The starting design is a nanobody that sits against a BrnT family toxin mainly through its CDR2 and CDR3 loops.

Target sequence: MSHLTFDWDPRKDASNRKKHDVSFNEAKTAFTDEFGRLIADPDHSTDEDRFILLGTSIHSRLLVVCHCVRDGETIRIISARKADKQERKTYEGYRYA

Starting design: DVQLVESGGGSVQAGGSLRLSCAASGRTSSINAMAWFRQAPGKEREFVVAIWWLYRMTSYADSVKGRFTISVDNAKDTVYLQMNSLKPEDTAVYYCAATPRLNPYSDRMDYWGLGTQVTVSS

This is the structural model for those sequences.
């Protein structure tokens, strides 16, 4: 079975763990959530499109995962944090709609 | 509640080309990825290619890269597989599959078609 591949800057993973208590290894597991919501992020219009995933990790935490697609085949994780109350309401609306 | 119907299979000589179609119908609004798989007699089903709509991303198995091209017509909910430079080892039943998941790390495609036969003679 072919799978999405992931990468990230190890320094950003380390700082994200310190700042948000979320590792990028956990963040990538949110991509298997069948109720996850993917949103394009136009506010970061650089030389690459960015996306926001709102999805539940294997540790049962609802995460907001900022990422982009590199070289047409790799998901690069940029940041990850726990969802806030409003984001959780949005997720629950999608899941139970 | 999602139906997938493959078409375009058939017999062709080695070096030839075929174009498969997969039409999706029903409640397709949450589908994030579609893929082609194939299964030859006596072998396990294997991945061929996937396409993710929002990412505009594709992923090909190494064995078909450069020879097969996936494309999509969002207005019709149809995915195409252009197969060029066909080899006898490409002989298989080709299945269309679809999923709401962004990364099915497992074999968890949620919807499957019935398949279309492709036969490549030497």
């Amino acid at each position: 079975m072919s799978h999405l591949t992931f990468d990230w800057d190890p320094r950003k993973d380390a700082s994200n763990r310190k700042k948000h208590d979320v590792s990028f290894n956990e963040a990538k597991t949110a991509f298997t959530d069948e109720f996850g919501r993917l949103i394009a992020d136009p506010d970061h219009s650089t030389d690459e499109d960015r996306f926001i995933l709102l999805g539940t990790s294997i540790h049962s935490r609802l995460l907001v995962v900022c990422h982009c697609v590199r070289d047409g085949e790799t998901i690069r994780i940029i940041s990850a944090r726990k969802a806030d109350k409003q984001e959780r309401k949005t997720y629950e609306g999608y899941r139970y709609a | 509640d999602v139906q997938l119907v493959e078409s375009g299979g058939g017999s062709v000589q080695a070096g030839g080309s075929l174009r498969l179609s997969c039409a999706a119908s029903g409640r397709t609004s949450s589908i994030n990825a579609m893929a082609w798989f194939r299964q030859a007699p006596g072998k396990e089903r294997e991945f061929v290619v996937a396409i993710w709509w929002l990412y505009r991303m594709t992923s090909y198995a190494d064995s078909v890269k450069g020879r097969f091209t996936i494309s999509v017509d969002n207005a019709k909910d149809t995915v195409y597989l252009q197969m060029n430079s066909l080899k006898p080892e490409d002989t298989a039943v080709y299945y269309c599959a679809a999923t709401p998941r962004l990364n099915p790390y497992s074999d968890r495609m949620d919807y499957w078609g019935l398949g279309t036969q492709v036969t490549v003679s030497s």

Numbering runs sequentially along each chain, without an antibody scheme. All structures and outcomes are computed rather than measured, so every binding verdict is a prediction based on a modelled interface.

In CDR2, Y55 lies against target L38, F51, H67, V69 and I75 and hydrogen-bonds to H67. L54 shares target L38 and F51, while M57 reaches target L4, V69, G72 and E73. In CDR3, R101 forms a salt bridge with target E34, L102 rests on target L38, and Y105 meets target H3 and T32. The binder's W52, S59, N103 and D107 engage the target's N-terminus. This design is the first baseline, and each variant is built on and compared with the best design so far.

If L54→F/Y55→F/Y105→W is introduced, binding is predicted to weaken. The variant cannot be placed reliably on the target, so its contacts are unknown. Phenylalanine at 55 lacks the hydroxyl for bonding to target H67, and the other substitutions add bulk at the interface, but their effects cannot be separated.

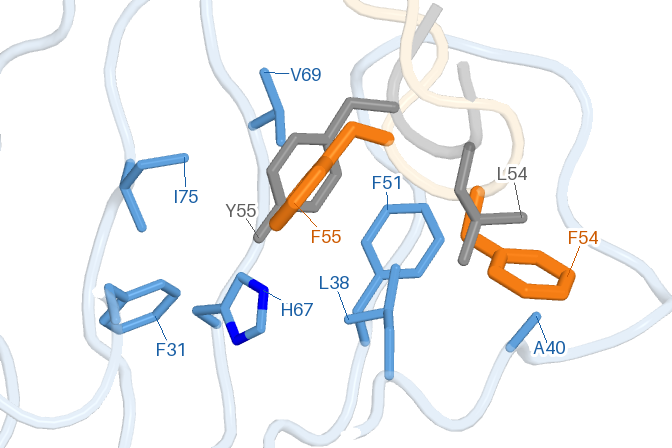
Y55→F and L54→F near target L38, F51 and H67, with old side chains in gray, new ones in orange and target residues in blue. In every panel, a dashed line is a polar contact in that particular model; the text follows the consensus of the predictions, so the two can differ.

The next variant is S30→W/Y55→L, and the computed verdict is destabilizing. S30, in CDR1, has no lasting contact to give up, whereas leucine at 55 sacrifices both the aromatic ring and the group that bonds to target H67. That makes position 55 the likelier cause, though no dependable pose emerges to support this.

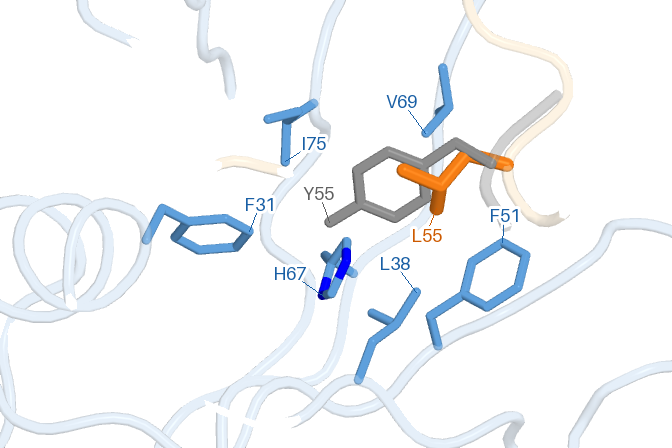
Y55→L among target F31, L38, F51, H67, V69 and I75.

Against the baseline, L54→K/P100→R is predicted to win by a wide margin. The binder shifts, and K54 keeps target L38 while giving up F51. Where P100 only grazes target E34, arginine forms a salt bridge with it. Binder W52 gains target S2, and R101 now lies against target T32 and hydrogen-bonds to its backbone. Either substitution could drive the change, and both are carried forward in the new baseline.

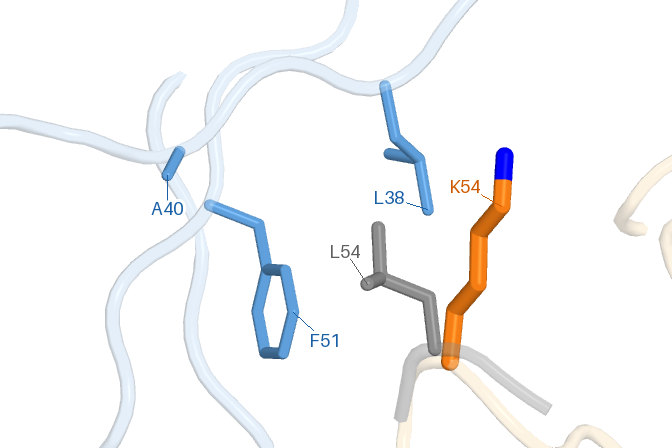
L54→K beside target L38, A40 and F51.

With K54→A introduced, binding is expected to weaken. Lysine rests on target L38, while alanine only brushes L38 and F51. The hydrocarbon stretch of lysine probably supplies packing that a methyl group is too short to match.

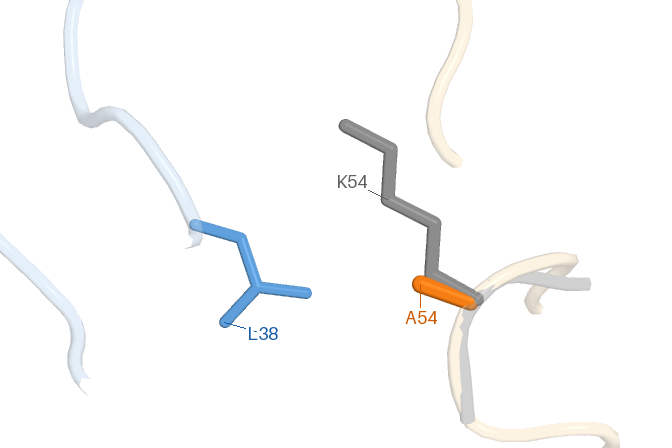
K54→A next to target L38.

For Y105→E, the predicted effect is stabilizing. In the shifted pose, this CDR3 tyrosine no longer holds a steady contact, and glutamate touches target T32 only lightly. So little contact does not explain the gain, although a charged side chain may suit a largely unengaged position. E105 joins the baseline.

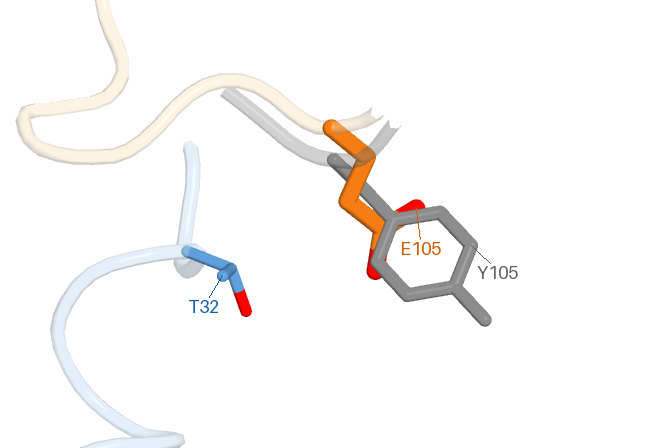
Y105→E near target T32.

Compared with this baseline, S29→M/Y55→K is expected to lose heavily, and it yields no trustworthy pose. S29 in CDR1 has no regular target partner. Lysine at 55 would put a charge into the mostly nonpolar pocket around target L38, F51, V69 and I75, a plausible cause that the paired substitution leaves unproven.

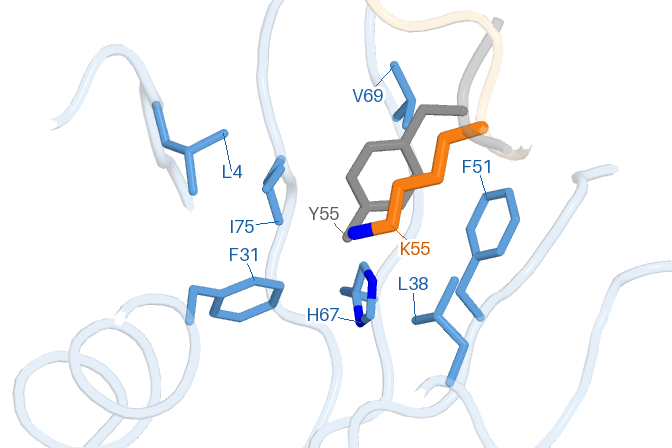
Y55→K amid target L38, F51, H67, V69 and I75.

If R56→G is introduced, predicted binding stays about the same. Neither residue makes a persistent target contact, so this CDR2 side chain appears dispensable despite its neighbors' roles. The baseline keeps arginine.

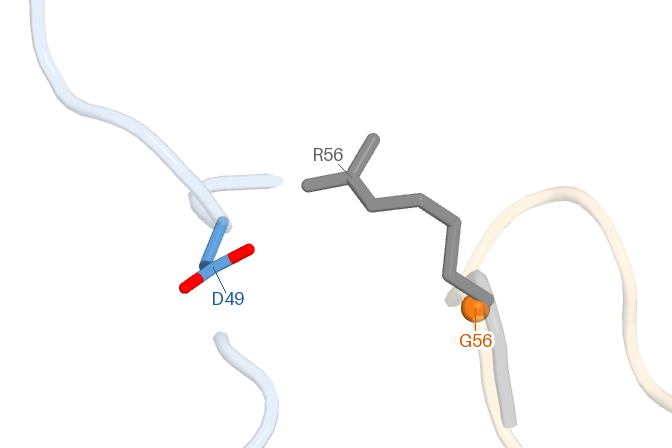
R56→G with target D49.

The substitution E105→R is computed to be destabilizing. Glutamate's light touch on target T32 disappears, and arginine finds no stable partner. Together with the tyrosine comparison, this suggests a preference for an acidic or smaller side chain, though no salt bridge accounts for it.

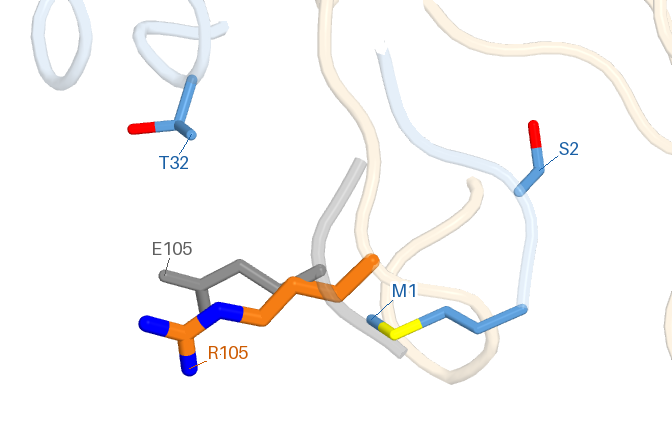
E105→R near target M1, S2 and T32.

Against the baseline, W52→F is a predicted loser by a large margin. In CDR2, tryptophan covers target S2 and L4, whereas phenylalanine meets H3 and L4. Binder F47, in the framework, trades target M1 and S2 for H3, and R101 stops packing against target T32. Binder M57 and N103 gain N-terminal contacts, but the larger indole ring seems to hold that end of the target in a more favorable arrangement.

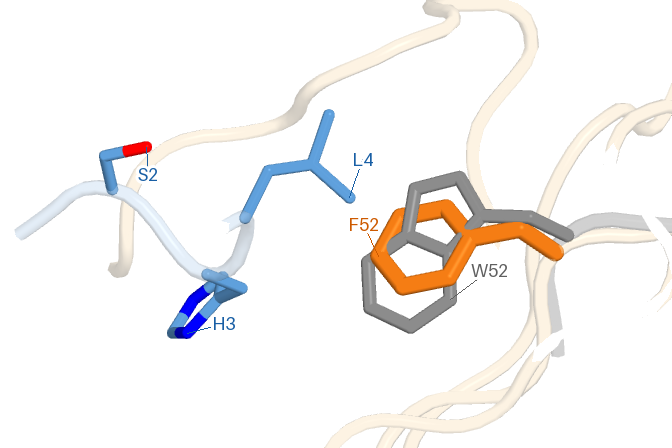
W52→F against target S2, H3 and L4.

Introducing R56→K leaves expected binding roughly unchanged. Lysine retains the positive charge and, like arginine, stays free of steady target contact. As with glycine, the position seems indifferent, and the baseline stands.

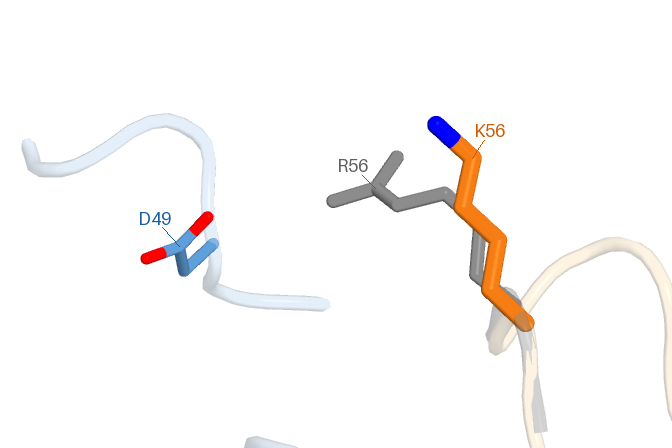
R56→K with target D49.

For Y55→I, the modelled verdict is strongly destabilizing, and the binder finds no convincing placement. This substitution stands alone, so the loss belongs to position 55. Isoleucine is hydrophobic, but it probably cannot span the pocket as a flat ring does, and it has no side-chain group to bond to target H67.

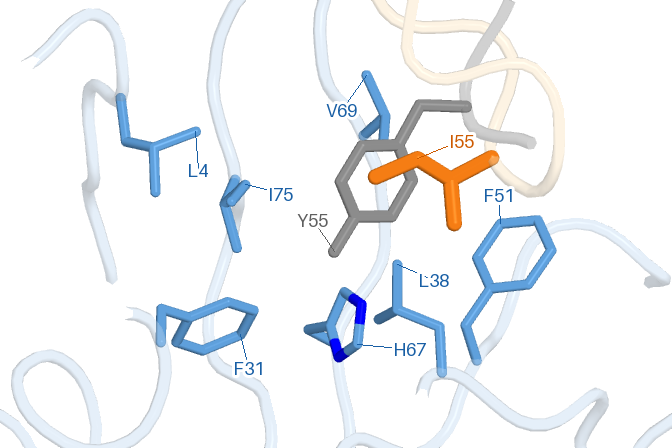
Y55→I among target L38, F51, H67, V69 and I75.

Set against the baseline, the reversion K54→L is predicted to lose badly. Leucine touches more of the target, adding A40 and F51 to L38. However, the pose shifts: binder F47 and W52 lose target S2, and R101 loses its packing on target T32. This isolates lysine's value and suggests that it favors a better overall placement, which outweighs leucine's extra local contact.

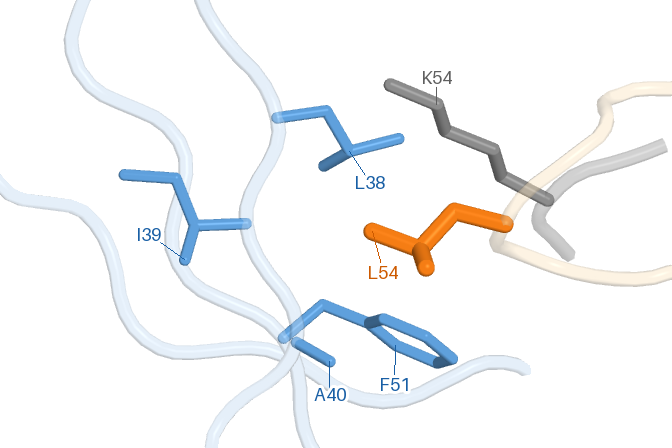
K54→L beside target L38, I39, A40 and F51.

If Y55→W/R100→S is introduced, binding is expected to weaken sharply. Tryptophan keeps tyrosine's partners, including the hydrogen bond to target H67, and adds F31. Serine gives up R100's contact with target E34 and F35, which is only marginal in this baseline. Binder T58 and S59 gain hydrogen bonds to the target backbone, but F47 trades target M1 and S2 for H3, and W52 loses S2. The disturbed N-terminal grip may explain the loss, which cannot be assigned to either substitution.

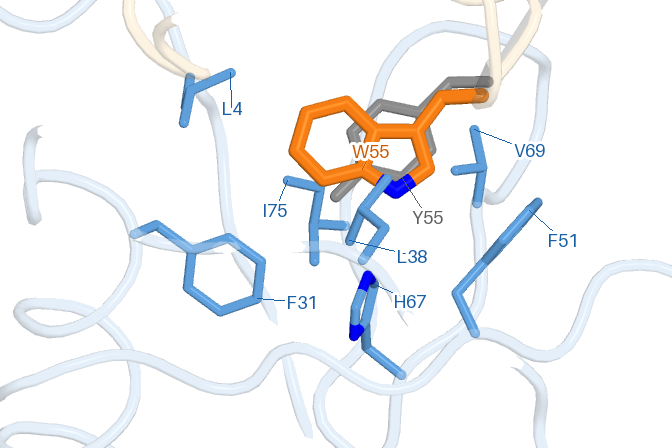
Y55→W among target F31, L38, F51, H67, V69 and I75.

The variant Y55→N is computed to be strongly destabilizing. Asparagine still hydrogen-bonds to target H67 and touches F51 and V69, but it loses L38 and I75. The binder shifts, making new hydrogen bonds from S29 and N32 to the target's G36–L38 stretch while F47 and W52 give up N-terminal contacts. The bond to H67 appears insufficient without a ring to fill the pocket.

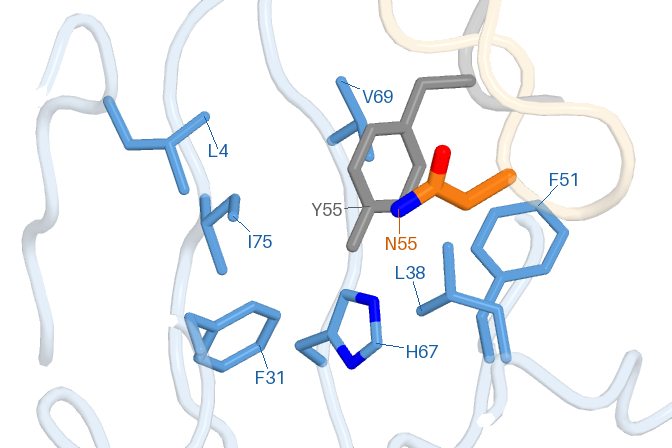
Y55→N among target L38, F51, H67, V69 and I75.

Against the baseline, W52→H/K54→L/M57→A is expected to fall far behind. Histidine keeps target L4 but loses S2, leucine spreads over target L38, I39, A40 and F51, and alanine retains only G72 from methionine's contacts with target V69, G72 and E73. Binder L102 also loses its backbone hydrogen bond to target F31, amid scattered gains and losses elsewhere. K54→L is already costly alone, so the other substitutions cannot be judged individually.

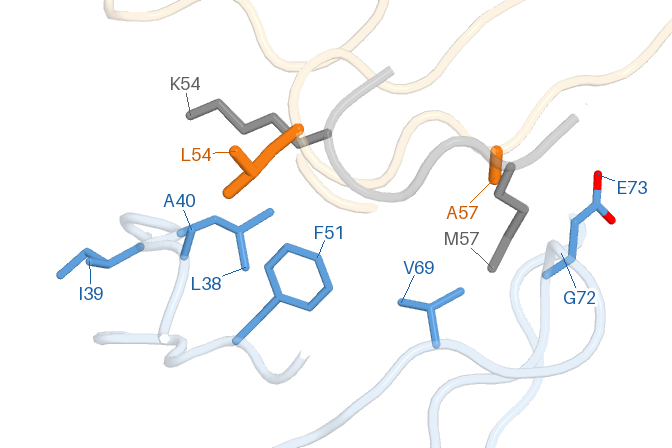
M57→A and K54→L with target L38, A40, F51, V69, G72 and E73.

If R56→G/M57→I/R100→P is introduced, binding is predicted to improve. Glycine just reaches target G72, isoleucine keeps target V69 and E73 but not G72, and the restored proline settles against target E34, which arginine only skims. Because R56→G is neutral alone, the gain more plausibly comes from the less flexible residues at 57 or 100, though neither is isolated. All three enter the baseline, showing that the predicted advantage does not require R100.

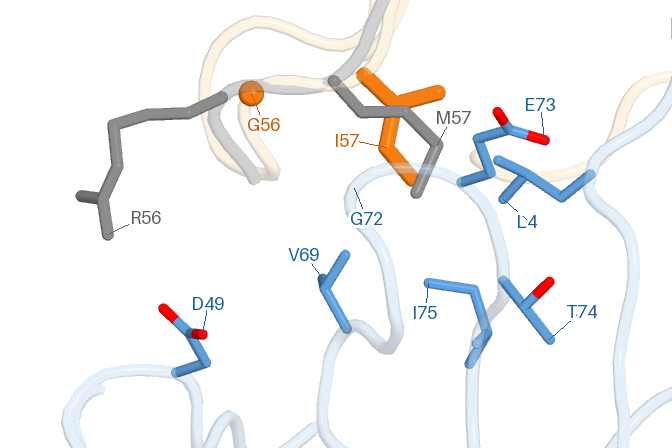
M57→I and R56→G near target V69, G72 and E73.

For I57→V/R101→D, the predicted effect is strongly destabilizing. Valine preserves the contacts with target V69 and E73. Aspartate hydrogen-bonds to the backbone of target E34, but it replaces the salt bridge with neighboring negative charges and loses arginine's packing and hydrogen bond at target T32. Binder E105 loses that threonine too. The charge reversal is the likelier cause, although it is not tested alone.

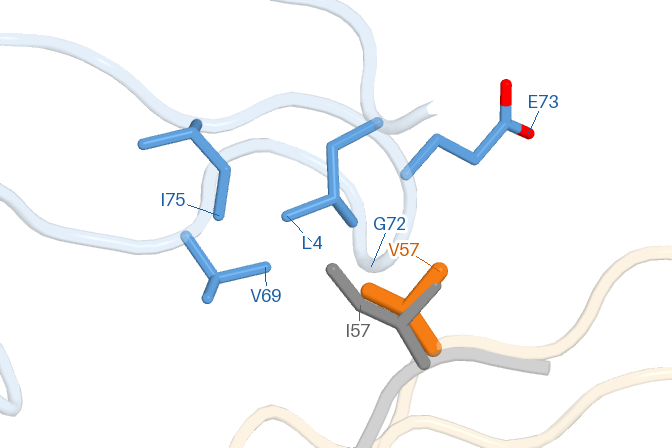
I57→V near target V69, G72 and E73.

Compared with the baseline, I57→M/E105→Y is predicted to lose by a large margin. Methionine only grazes target L38 and V69, in place of isoleucine's packing on V69 and E73. Y105 leaves glutamate's site at target T32 for F31, L38, H67, V69 and I75, hydrogen-bonding to H67. This is largely the pocket used by binder Y55, so the added contacts suggest a different, less favorable docking arrangement. Which substitution prompts it is unresolved.

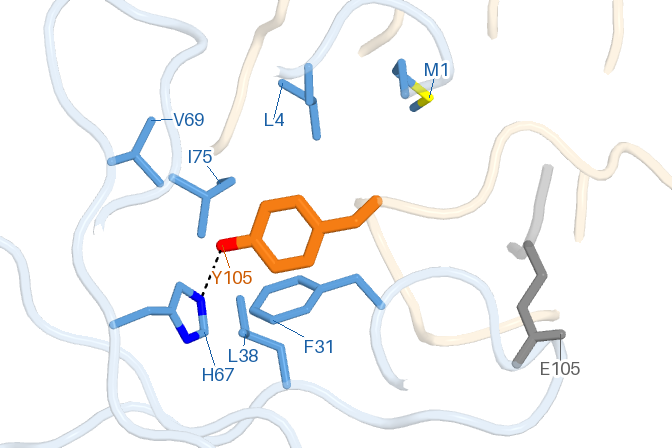
E105→Y with target F31, L38, H67, V69 and I75, showing the old binder laid onto the new pose.

With S59→L/D107→P introduced, computed binding weakens greatly. Leucine gains only a glancing touch on target H3, where S59 has no steady contact in the baseline, and proline loses D107's contact with target M1. Proline may also distort CDR3, but these small contact changes do not explain the size of the loss.

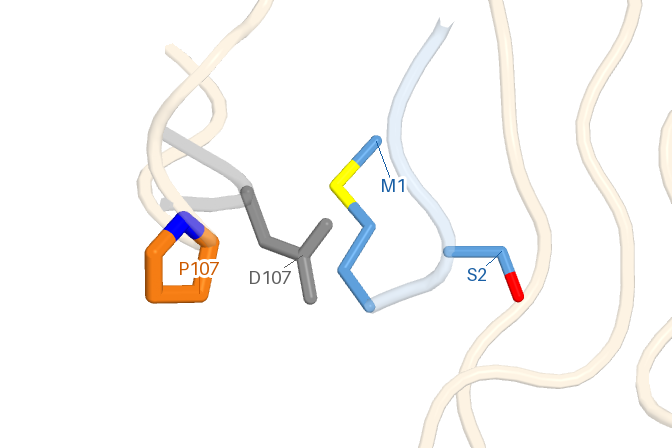
D107→P near target M1 and S2.

The best design overall carries L54→K/R56→G/M57→I/Y105→E, with position 100 back at its original proline. Its modelled interface is confident, and it is predicted to bind far better than the start.

Final design: DVQLVESGGGSVQAGGSLRLSCAASGRTSSINAMAWFRQAPGKEREFVVAIWWKYGITSYADSVKGRFTISVDNAKDTVYLQMNSLKPEDTAVYYCAATPRLNPESDRMDYWGLGTQVTVSS

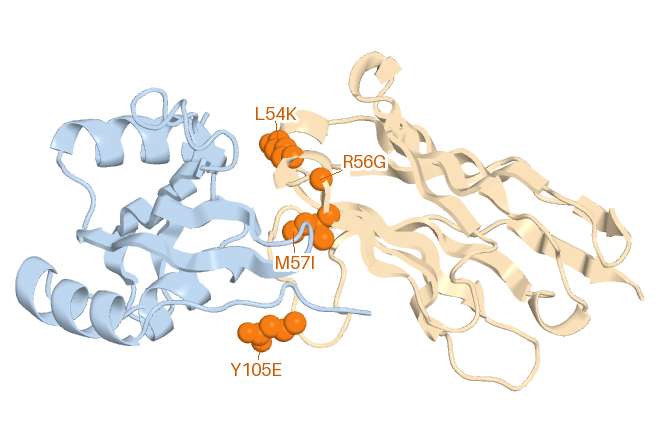
The final complex, with the target in pale blue, the binder in pale orange and side chains that differ from the start as orange spheres.

For this target, the predictions favor tyrosine at binder position 55, filling the pocket of target L38, F51, V69 and I75 while bonding to H67. Every variant that replaces it fares worse. They also favor tryptophan at 52 against target S2 and L4, and lysine over leucine or alanine at 54. Isoleucine fits at 57 beside target V69 and E73, although its individual benefit is uncertain, and position 56 tolerates arginine, lysine or glycine.

In CDR3, the preferred arrangement has R101 pairing with target E34 and bonding to the backbone of T32, P100 beside it, and glutamate rather than tyrosine or arginine at 105. Binder L102 and N103 form backbone hydrogen bonds with target F31, and F47 and D107 rest on target M1, but none of these is varied alone. Binder D110 remains close to the like charge of target E34, at an unknown cost.

The predictions argue against smaller side chains at 52 or 55 and, less directly, against an acid at 101 or proline at 107. They also caution against adding local contacts at the expense of the overall pose, especially its hold on the target's N-terminus and T32.